The target is small ribosomal subunit protein bS6, from Pseudomonadota.

Target sequence: MNCYEHTFIAKQDLSESQNQKLIDKYENIINKNLGKVLKTEKWGLRNLAYKIKNNRKGFYFHIKFEGVGKTVEELEGAENIDEILLRFLTVKVKKHDLDINYFEKKDDYKP

Starting minibinder: GLLEELLEFIKEIFEKGKKGKKEELAKEIREKQSPKFIKILKKALKKANEEGILSAKAAVNLFIFLFSIPENQ

Co-folded model of the target and the binder:
Amino acid sequence: MNCYEHTFIAKQDLSESQNQKLIDKYENIINKNLGKVLKTEKWGLRNLAYKIKNNRKGFYFHIKFEGVGKTVEELEGAENIDEILLRFLTVKVKKHDLDINYFEKKDDYKP
Amino acid sequence: GLLEELLEFIKEIFEKGKKGKKEELAKEIREKQSPKFIKILKKALKKANEEGILSAKAAVNLFIFLFSIPENQ
């Protein structure tokens, strides 16, 4: 089992119920493909740096999960064909830090 | 190729501390936002993370920076 962080951005015009269905969809894919979701965060509607698929804003989501390479393949495979998604990224971590706040002071410039 | 160029940008930002390179990368993404370019950029971020150049926190922060910075001024 490996630890992963997955960040994704969805279209601006989703209702709250559609946002929740999107989360449920991807959590289910993780859980059904040898993974375990530890924490899901909604980071809200945010301005994009440029238009993506004619959206000036997007809903940001972040999932901390455990799994294997197949878990990530299935997750990203589903996202690649999902018209609701604008961008996504999965990175591997050594262990999860559930207290990270990505929208506080930037201290990631240290080597 | 493009993957190696993007890896070099990441190394310059995080190994060599060239913070101005983040803005250059953001400008290139804005100008070259093809699906292929984005796919290779994501591959570069993952590879840099795997090689220890880029922590997961730094990779997520860079992803946020590249796509959520306020539009052109």

All structures and outcomes here are computer predictions, and none has been tested in the lab.

## Round 1: Leucine at 64

The mutation p.Ile64Leu, in the binder's fourth helix, scores about level with the starting design and is not kept. Isoleucine rests against the target's Trp43, Tyr102 and Phe103. Leucine trades Tyr102 for Tyr60, while binder Val60 loses touch with target His62. This aromatic patch seems to accept either of these similar side chains.

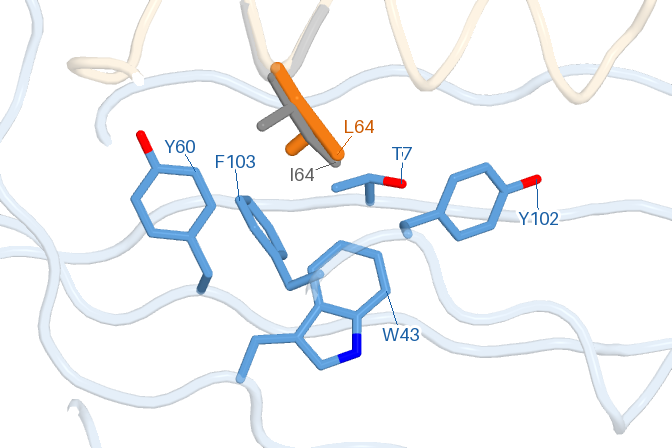
The p.Ile64Leu site, with the old side chain in gray, the new one in orange, and target Thr7, Trp43, Tyr60, Tyr102 and Phe103 in blue. Here and below, any dashes link polar atoms that lie close in one sampled model; the text goes by what most predictions agree on, which may be fewer bonds.

## Round 2: Glutamate at 45

With p.Leu45Glu, in helix 3, the design is far less likely to bind, by the model. Leu45 lies against target Leu89, whereas the glutamate variant cannot be placed reliably on the target. Pushing a charge into a greasy contact is the likely problem.

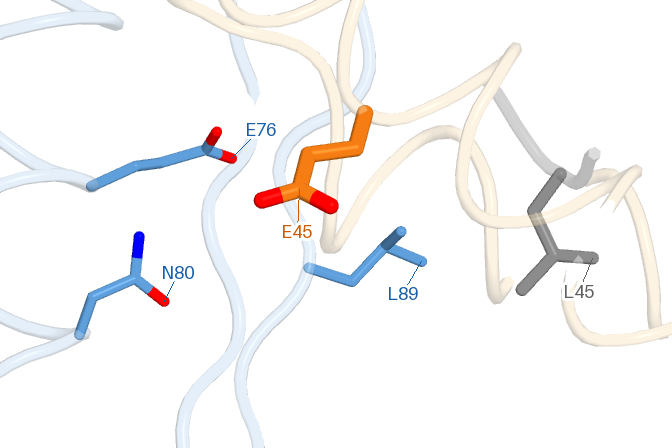
The p.Leu45Glu variant laid onto the earlier pose, near target Glu76, Asn80 and Leu89.

## Round 3: Positions 49 and 69

The pair p.Asn49Val + p.Ile69Lys comes out ahead in the prediction and becomes the best design so far. In helix 3, Asn49 hydrogen bonds to the backbone of target Lys92; valine only grazes that residue and Val91. Binder Val60 also loses target His62.

In the binder's tail, Ile69 merely brushes target Leu48 and Ala49, but Lys69 settles against Asn47 and forms a backbone-to-backbone hydrogen bond with it. That may anchor the tail, though neither mutation can take the credit alone.

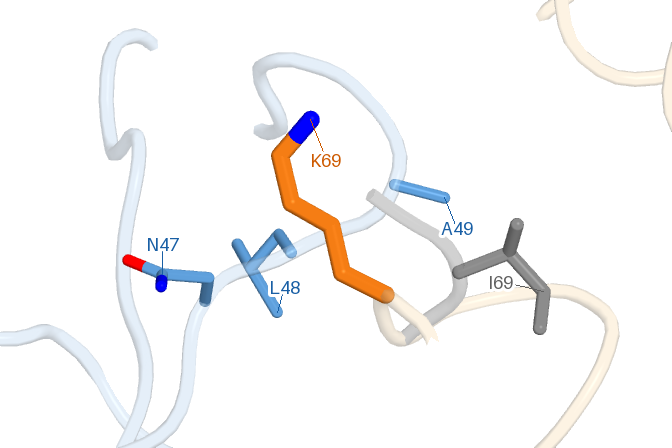
The p.Ile69Lys mutation beside target Asn47, Leu48 and Ala49.

## Round 4: Isoleucine at 66

In helix 4, p.Leu66Ile makes little predicted difference and is set aside. Both residues just skim target Ala49 and Tyr50, and the swap preserves size and hydrophobic character.

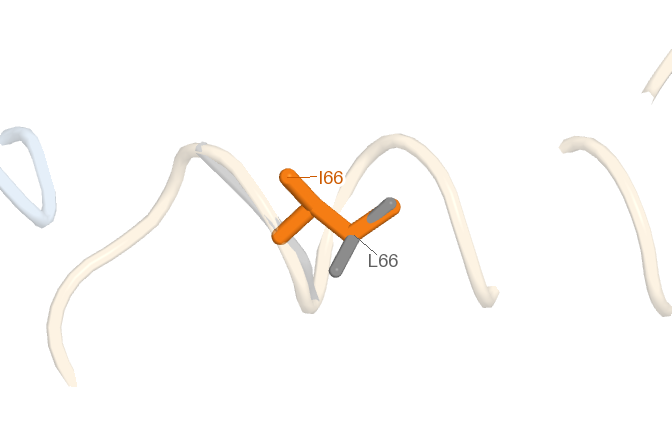
The p.Leu66Ile site, with no target residue close enough to draw.

## Round 5: Phenylalanine at 64

The p.Ile64Phe variant is expected to be a much weaker binder. The ring keeps target Phe103 but leaves Trp43 and Tyr102 for Arg46 and Tyr60. The binder shifts, and its Phe67 loses a backbone hydrogen bond to target Tyr60. Since leucine is tolerated here, the ring's bulk and shape probably explain the setback.

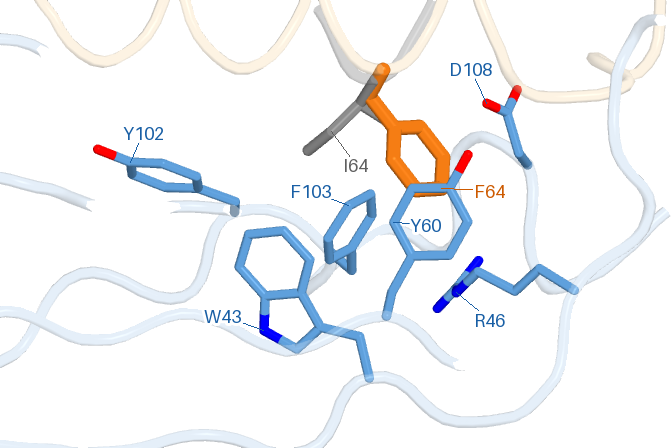
The p.Ile64Phe mutation among target Trp43, Arg46, Tyr60, Tyr102, Phe103 and Asp108.

## Round 6: Alanine at 66

The mutation p.Leu66Ala scores below the best design so far. Its faint contact with target Ala49 and Tyr50 persists, but other contacts rearrange. Binder Leu45, Phe63 and Ile64 lose target Leu89, Ile9 and Tyr102, respectively, while binder Val60 and Ile64 pick up Trp43 and Tyr60. Leucine's bulk may help hold the binding face in shape.

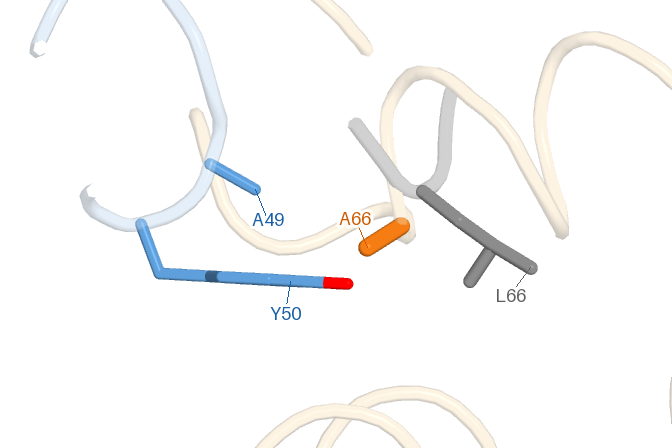
The p.Leu66Ala mutation near target Ala49 and Tyr50.

## Round 7: Positions 19, 33 and 62

Together, p.Lys19Ile + p.Gln33Thr + p.Leu62Phe leave the prediction about where it was and are not kept. Positions 19 and 62 have no consistent target partner before or after, and the loop's Thr33 meets target Tyr50 as glutamine does. Binder Arg30 gains target Ala49, while binder Ile29 and Leu45 lose Tyr50 and Leu89.

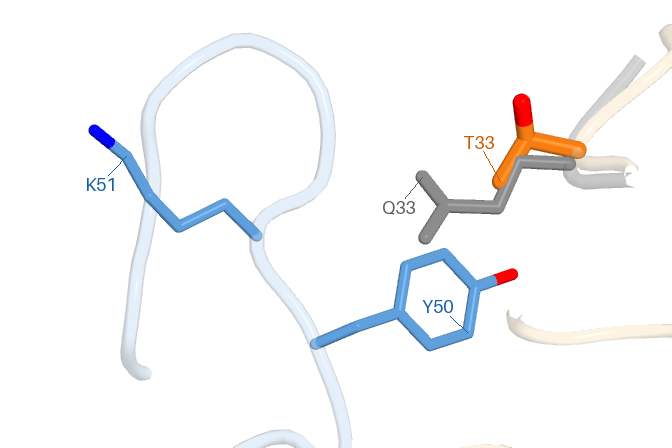
The p.Gln33Thr mutation beside target Tyr50 and Lys51.

## Round 8: Threonine at 38

In helix 3, p.Ile38Thr is expected to hurt. Both residues lean on target Arg87, so the contacts alone do not explain it. The smaller, more polar threonine may cover the hydrocarbon part of that arginine less well.

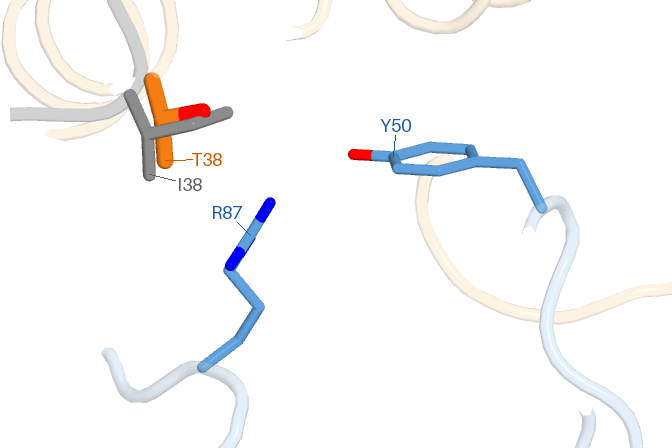
The p.Ile38Thr mutation with target Tyr50 and Arg87.

## Round 9: Serine at 66

The p.Leu66Ser design comes out behind in the prediction. Position 66 still skims target Ala49 and Tyr50, but binder Phe63 loses target Thr7 and Ile9, and binder Ile29 loses Tyr50. Binder Val60, Ile64 and Phe67 gain target Trp43, Tyr60 and Ile9, respectively. Alongside alanine and isoleucine, serine suggests that this position needs a sizeable hydrophobic side chain to support its neighbors.

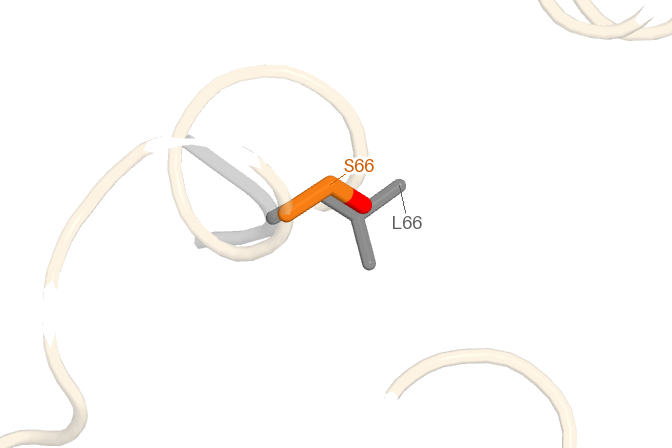
The p.Leu66Ser site, with no target residue near enough to show.

## Round 10: Positions 22, 68 and 69

The model finds p.Lys22Phe + p.Ser68Leu + p.Lys69Leu roughly neutral, so none carries forward. Position 22 gives up a glancing contact with target Asp108. Leu68 reaches target Arg46 and Tyr60, where serine makes only light contacts. Leu69 adds target Ala49 and keeps the backbone bond to Asn47, which evidently does not require lysine.

Elsewhere, gains and losses may cancel. Among them, the backbone bond to target Tyr60 passes from binder Phe67 to Ile64.

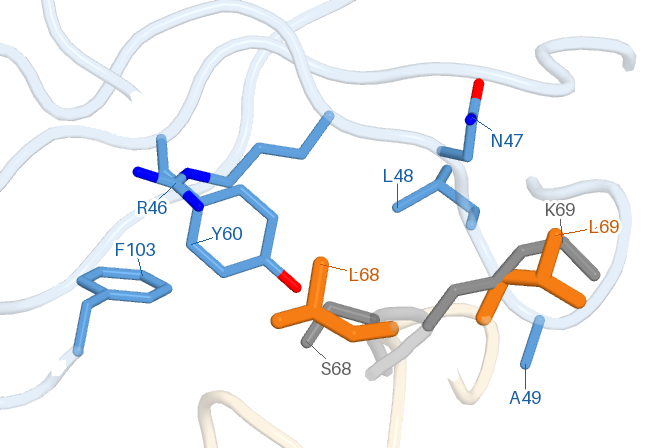
The p.Ser68Leu + p.Lys69Leu mutations near target Arg46, Asn47, Leu48, Ala49, Tyr60 and Phe103.

## Round 11: Valine at 19

In helix 2, p.Lys19Val scores on a par with the best design so far and is dropped. Neither side chain makes a lasting contact with the target.

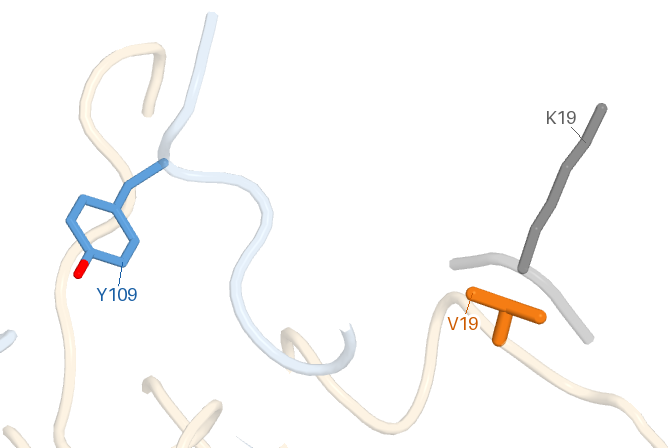
The p.Lys19Val mutation with target Tyr109.

## Round 12: Tryptophan at 67

With p.Phe67Trp, in helix 4, the design is expected to be a weaker binder. Phe67 nestles against target Tyr50 and Arg87, and its backbone hydrogen bonds to Ala49 and Tyr60. Tryptophan keeps all this and adds a hydrogen bond to Tyr50, so the contacts offer no explanation. The larger ring may simply fit less comfortably.

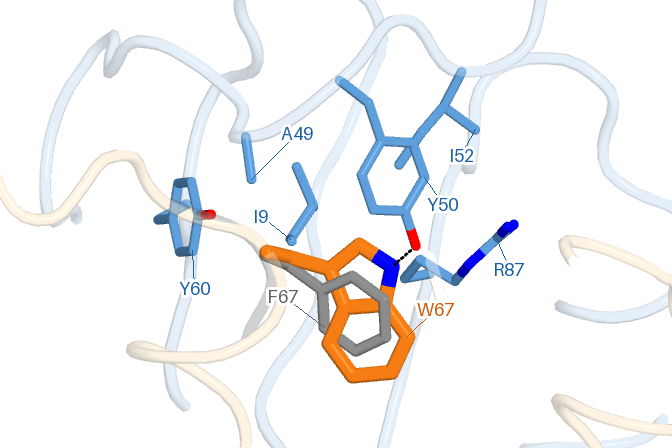
The p.Phe67Trp mutation among target Ile9, Ala49, Tyr50, Ile52, Tyr60 and Arg87.

## Round 13: Positions 14 and 72

The pair p.Phe14Trp + p.Asn72Trp is expected to neither help nor hurt, and is not kept. These sites, in helix 1 and the tail, hold no regular contact with the target in either design.

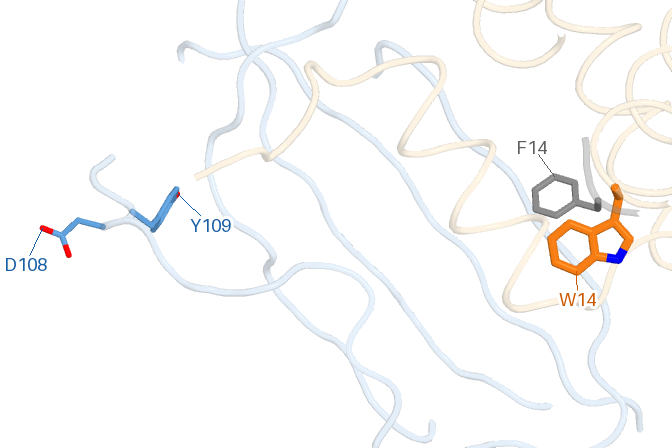
The p.Phe14Trp mutation with target Asp108 and Tyr109.

## Round 14: Positions 47 and 66

The prediction for p.Lys47Glu + p.Leu66Ile is about even, so the best design so far stands. The charge reversal in helix 3 falls at a site without a stable target partner, and Ile66 again mimics leucine's light touch on target Ala49 and Tyr50.

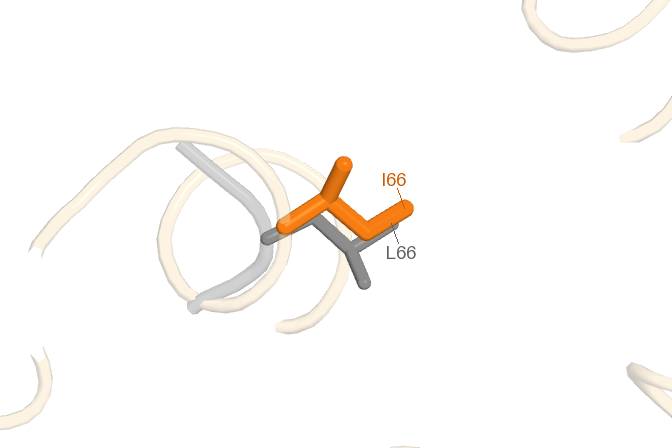
The p.Leu66Ile mutation, with no target residue within drawing range.

## Round 15: Positions 45, 61 and 67

The combination p.Leu45Arg + p.Asn61Ile + p.Phe67Arg comes out far behind in the prediction. Beforehand, Leu45 meets target Leu89, Asn61 meets Tyr102, and Phe67 lies against Tyr50 and Arg87. Afterward, the model finds no dependable bound arrangement. Charges replacing hydrophobic contacts, one beside the positive Arg87, are plausible causes, but the blame cannot be divided.

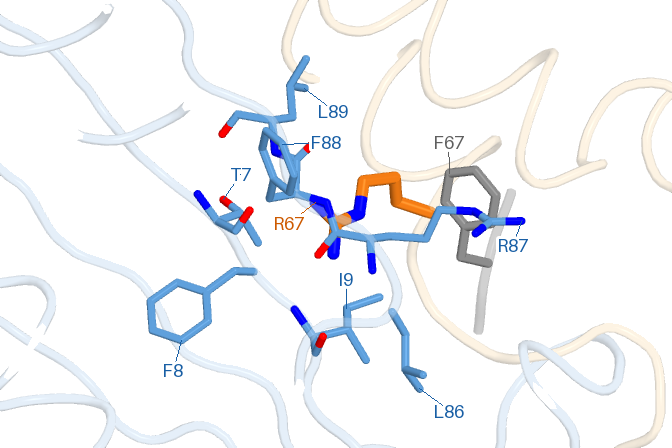
The p.Phe67Arg mutation laid onto the earlier pose, near target Thr7, Ile9, Arg87, Phe88 and Leu89.

## Round 16: Isoleucine at 68

By the model, p.Ser68Ile makes the design less likely to bind. Serine brushes target Asn47, Leu48, Ala49 and Tyr60, while isoleucine presses against Arg46, Tyr60 and Phe103. Why closer contact fares worse is unclear. Leucine is tolerated in round 10, so either shape matters or its companion mutations mask a cost.

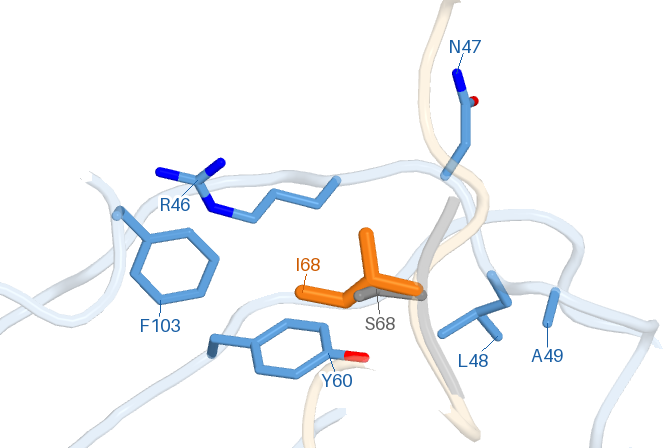
The p.Ser68Ile mutation near target Arg46, Asn47, Leu48, Ala49, Tyr60 and Phe103.

## Round 17: Isoleucine at 42

In helix 3, p.Lys42Ile scores above the best design so far and is carried forward. Lysine lies along target Phe88 and Leu89 and hydrogen bonds to the Phe88 backbone. Isoleucine hardly reaches either, and binder Lys46 loses Leu89 too. The contacts do not account for this gain.

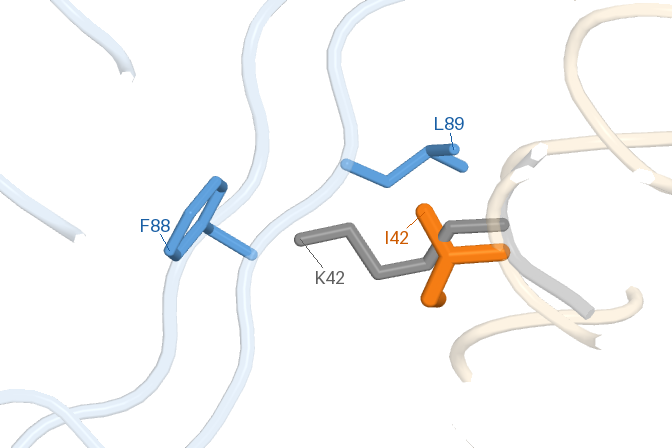
The p.Lys42Ile mutation beside target Phe88 and Leu89.

## Round 18: Positions 35, 42 and 68

With p.Pro35Glu + p.Ile42Lys + p.Ser68Thr, the design is expected to be a stronger binder and becomes the best design so far. In helix 3, Pro35 has no regular target partner, but Glu35 forms a salt bridge with target Arg87. The restored Lys42 regains target Phe88 and Leu89, hydrogen bond included. Thr68 keeps the hydrogen bond that serine now makes to target Tyr60 and adds close contact, plausibly through its extra methyl group.

Binder Lys46 also recovers target Leu89, while binder Gln33 loses Tyr50. The salt bridge and snugger tail are reasonable explanations, but neither is tested alone.

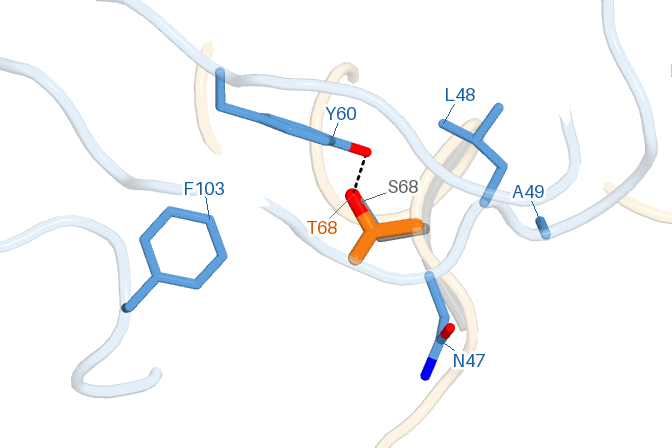
The p.Ser68Thr mutation near target Asn47, Leu48, Ala49, Tyr60 and Phe103.

## Round 19: Positions 60, 67 and 68

The set p.Val60Phe + p.Phe67Trp + p.Thr68Ile is expected to hurt badly. Val60, in helix 4, touches target Tyr102; phenylalanine also spreads over Glu5, His6, Thr7, His62, Leu89 and Val91. Trp67 adds target Ile52, Ile68 adds Arg46, and both positions lose their hydrogen bonds to Tyr60.

Binder Ala56, Lys57 and Asn61 part from target Val93, Ile100 and Tyr102, as though added bulk props the helix away. Trp67 and Ile68 each score poorly in earlier rounds, so Phe60 cannot be singled out.

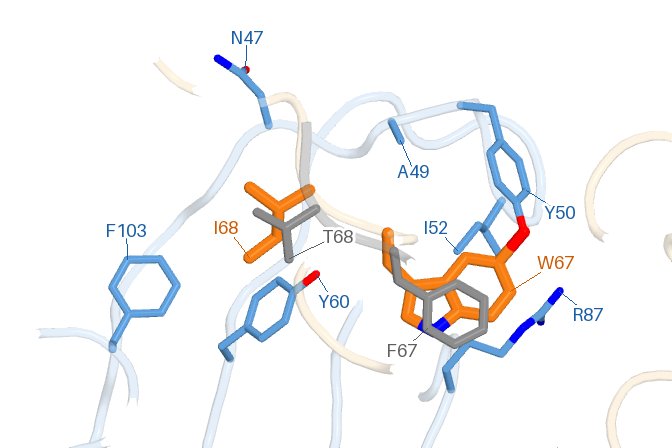
The p.Phe67Trp + p.Thr68Ile mutations among target Asn47, Ala49, Tyr50, Ile52, Tyr60, Arg87 and Phe103.

## What this target wants

The overall best is the round 18 design, which scores far above the start and has a confidently predicted interface. It carries p.Pro35Glu + p.Asn49Val + p.Ser68Thr + p.Ile69Lys, with position 42 back to lysine.

Final sequence: GLLEELLEFIKEIFEKGKKGKKEELAKEIREKQSEKFIKILKKALKKAVEEGILSAKAAVNLFIFLFTKPENQ

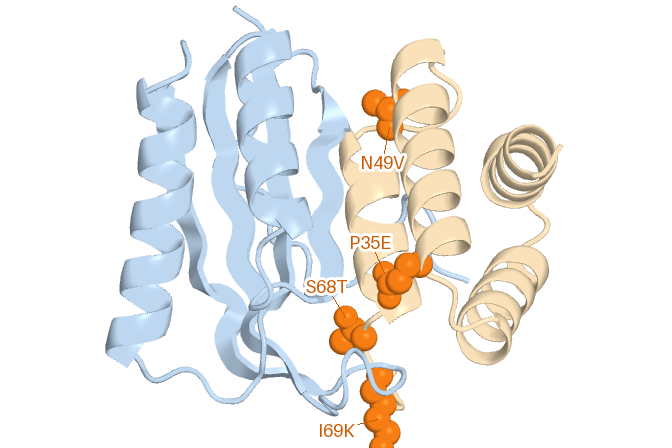
The final complex, with the target in pale blue, the binder in pale orange, and side chains that differ from the start as orange spheres.

The predictions favor a hydrophobic center built from binder helices 3 and 4. Leu45 covers target Leu89, Ile38 meets Arg87, and Phe67 sits against Tyr50 and Arg87. Isoleucine or leucine at binder position 64 suits the target's aromatic patch around Trp43 and Phe103. Binder Phe63, never varied, spans the target's strands at Thr7, Ile9 and Arg87 through Leu89. Leucine or isoleucine at binder position 66 appears to support this face.

Around that center, the favored design makes polar contacts. Binder Glu35 and Lys46 form salt bridges with target Arg87 and Glu76, and the small hydroxyl-bearing Thr68 bonds to target Tyr60. The binder's backbone at 67 and 69 pairs with that of target Ala49 and Asn47. The new residues at 35, 49, 68 and 69 are supported only in combination. Position 42 remains open, since isoleucine wins the direct comparison but the best design has lysine.

The predictions argue against charge at binder position 45, threonine at 38, small residues at 66, and extra bulk in the form of Phe64, Trp67 or Ile68. On this surface, they favor side chains of matching size and chemistry over those that simply touch more of the target.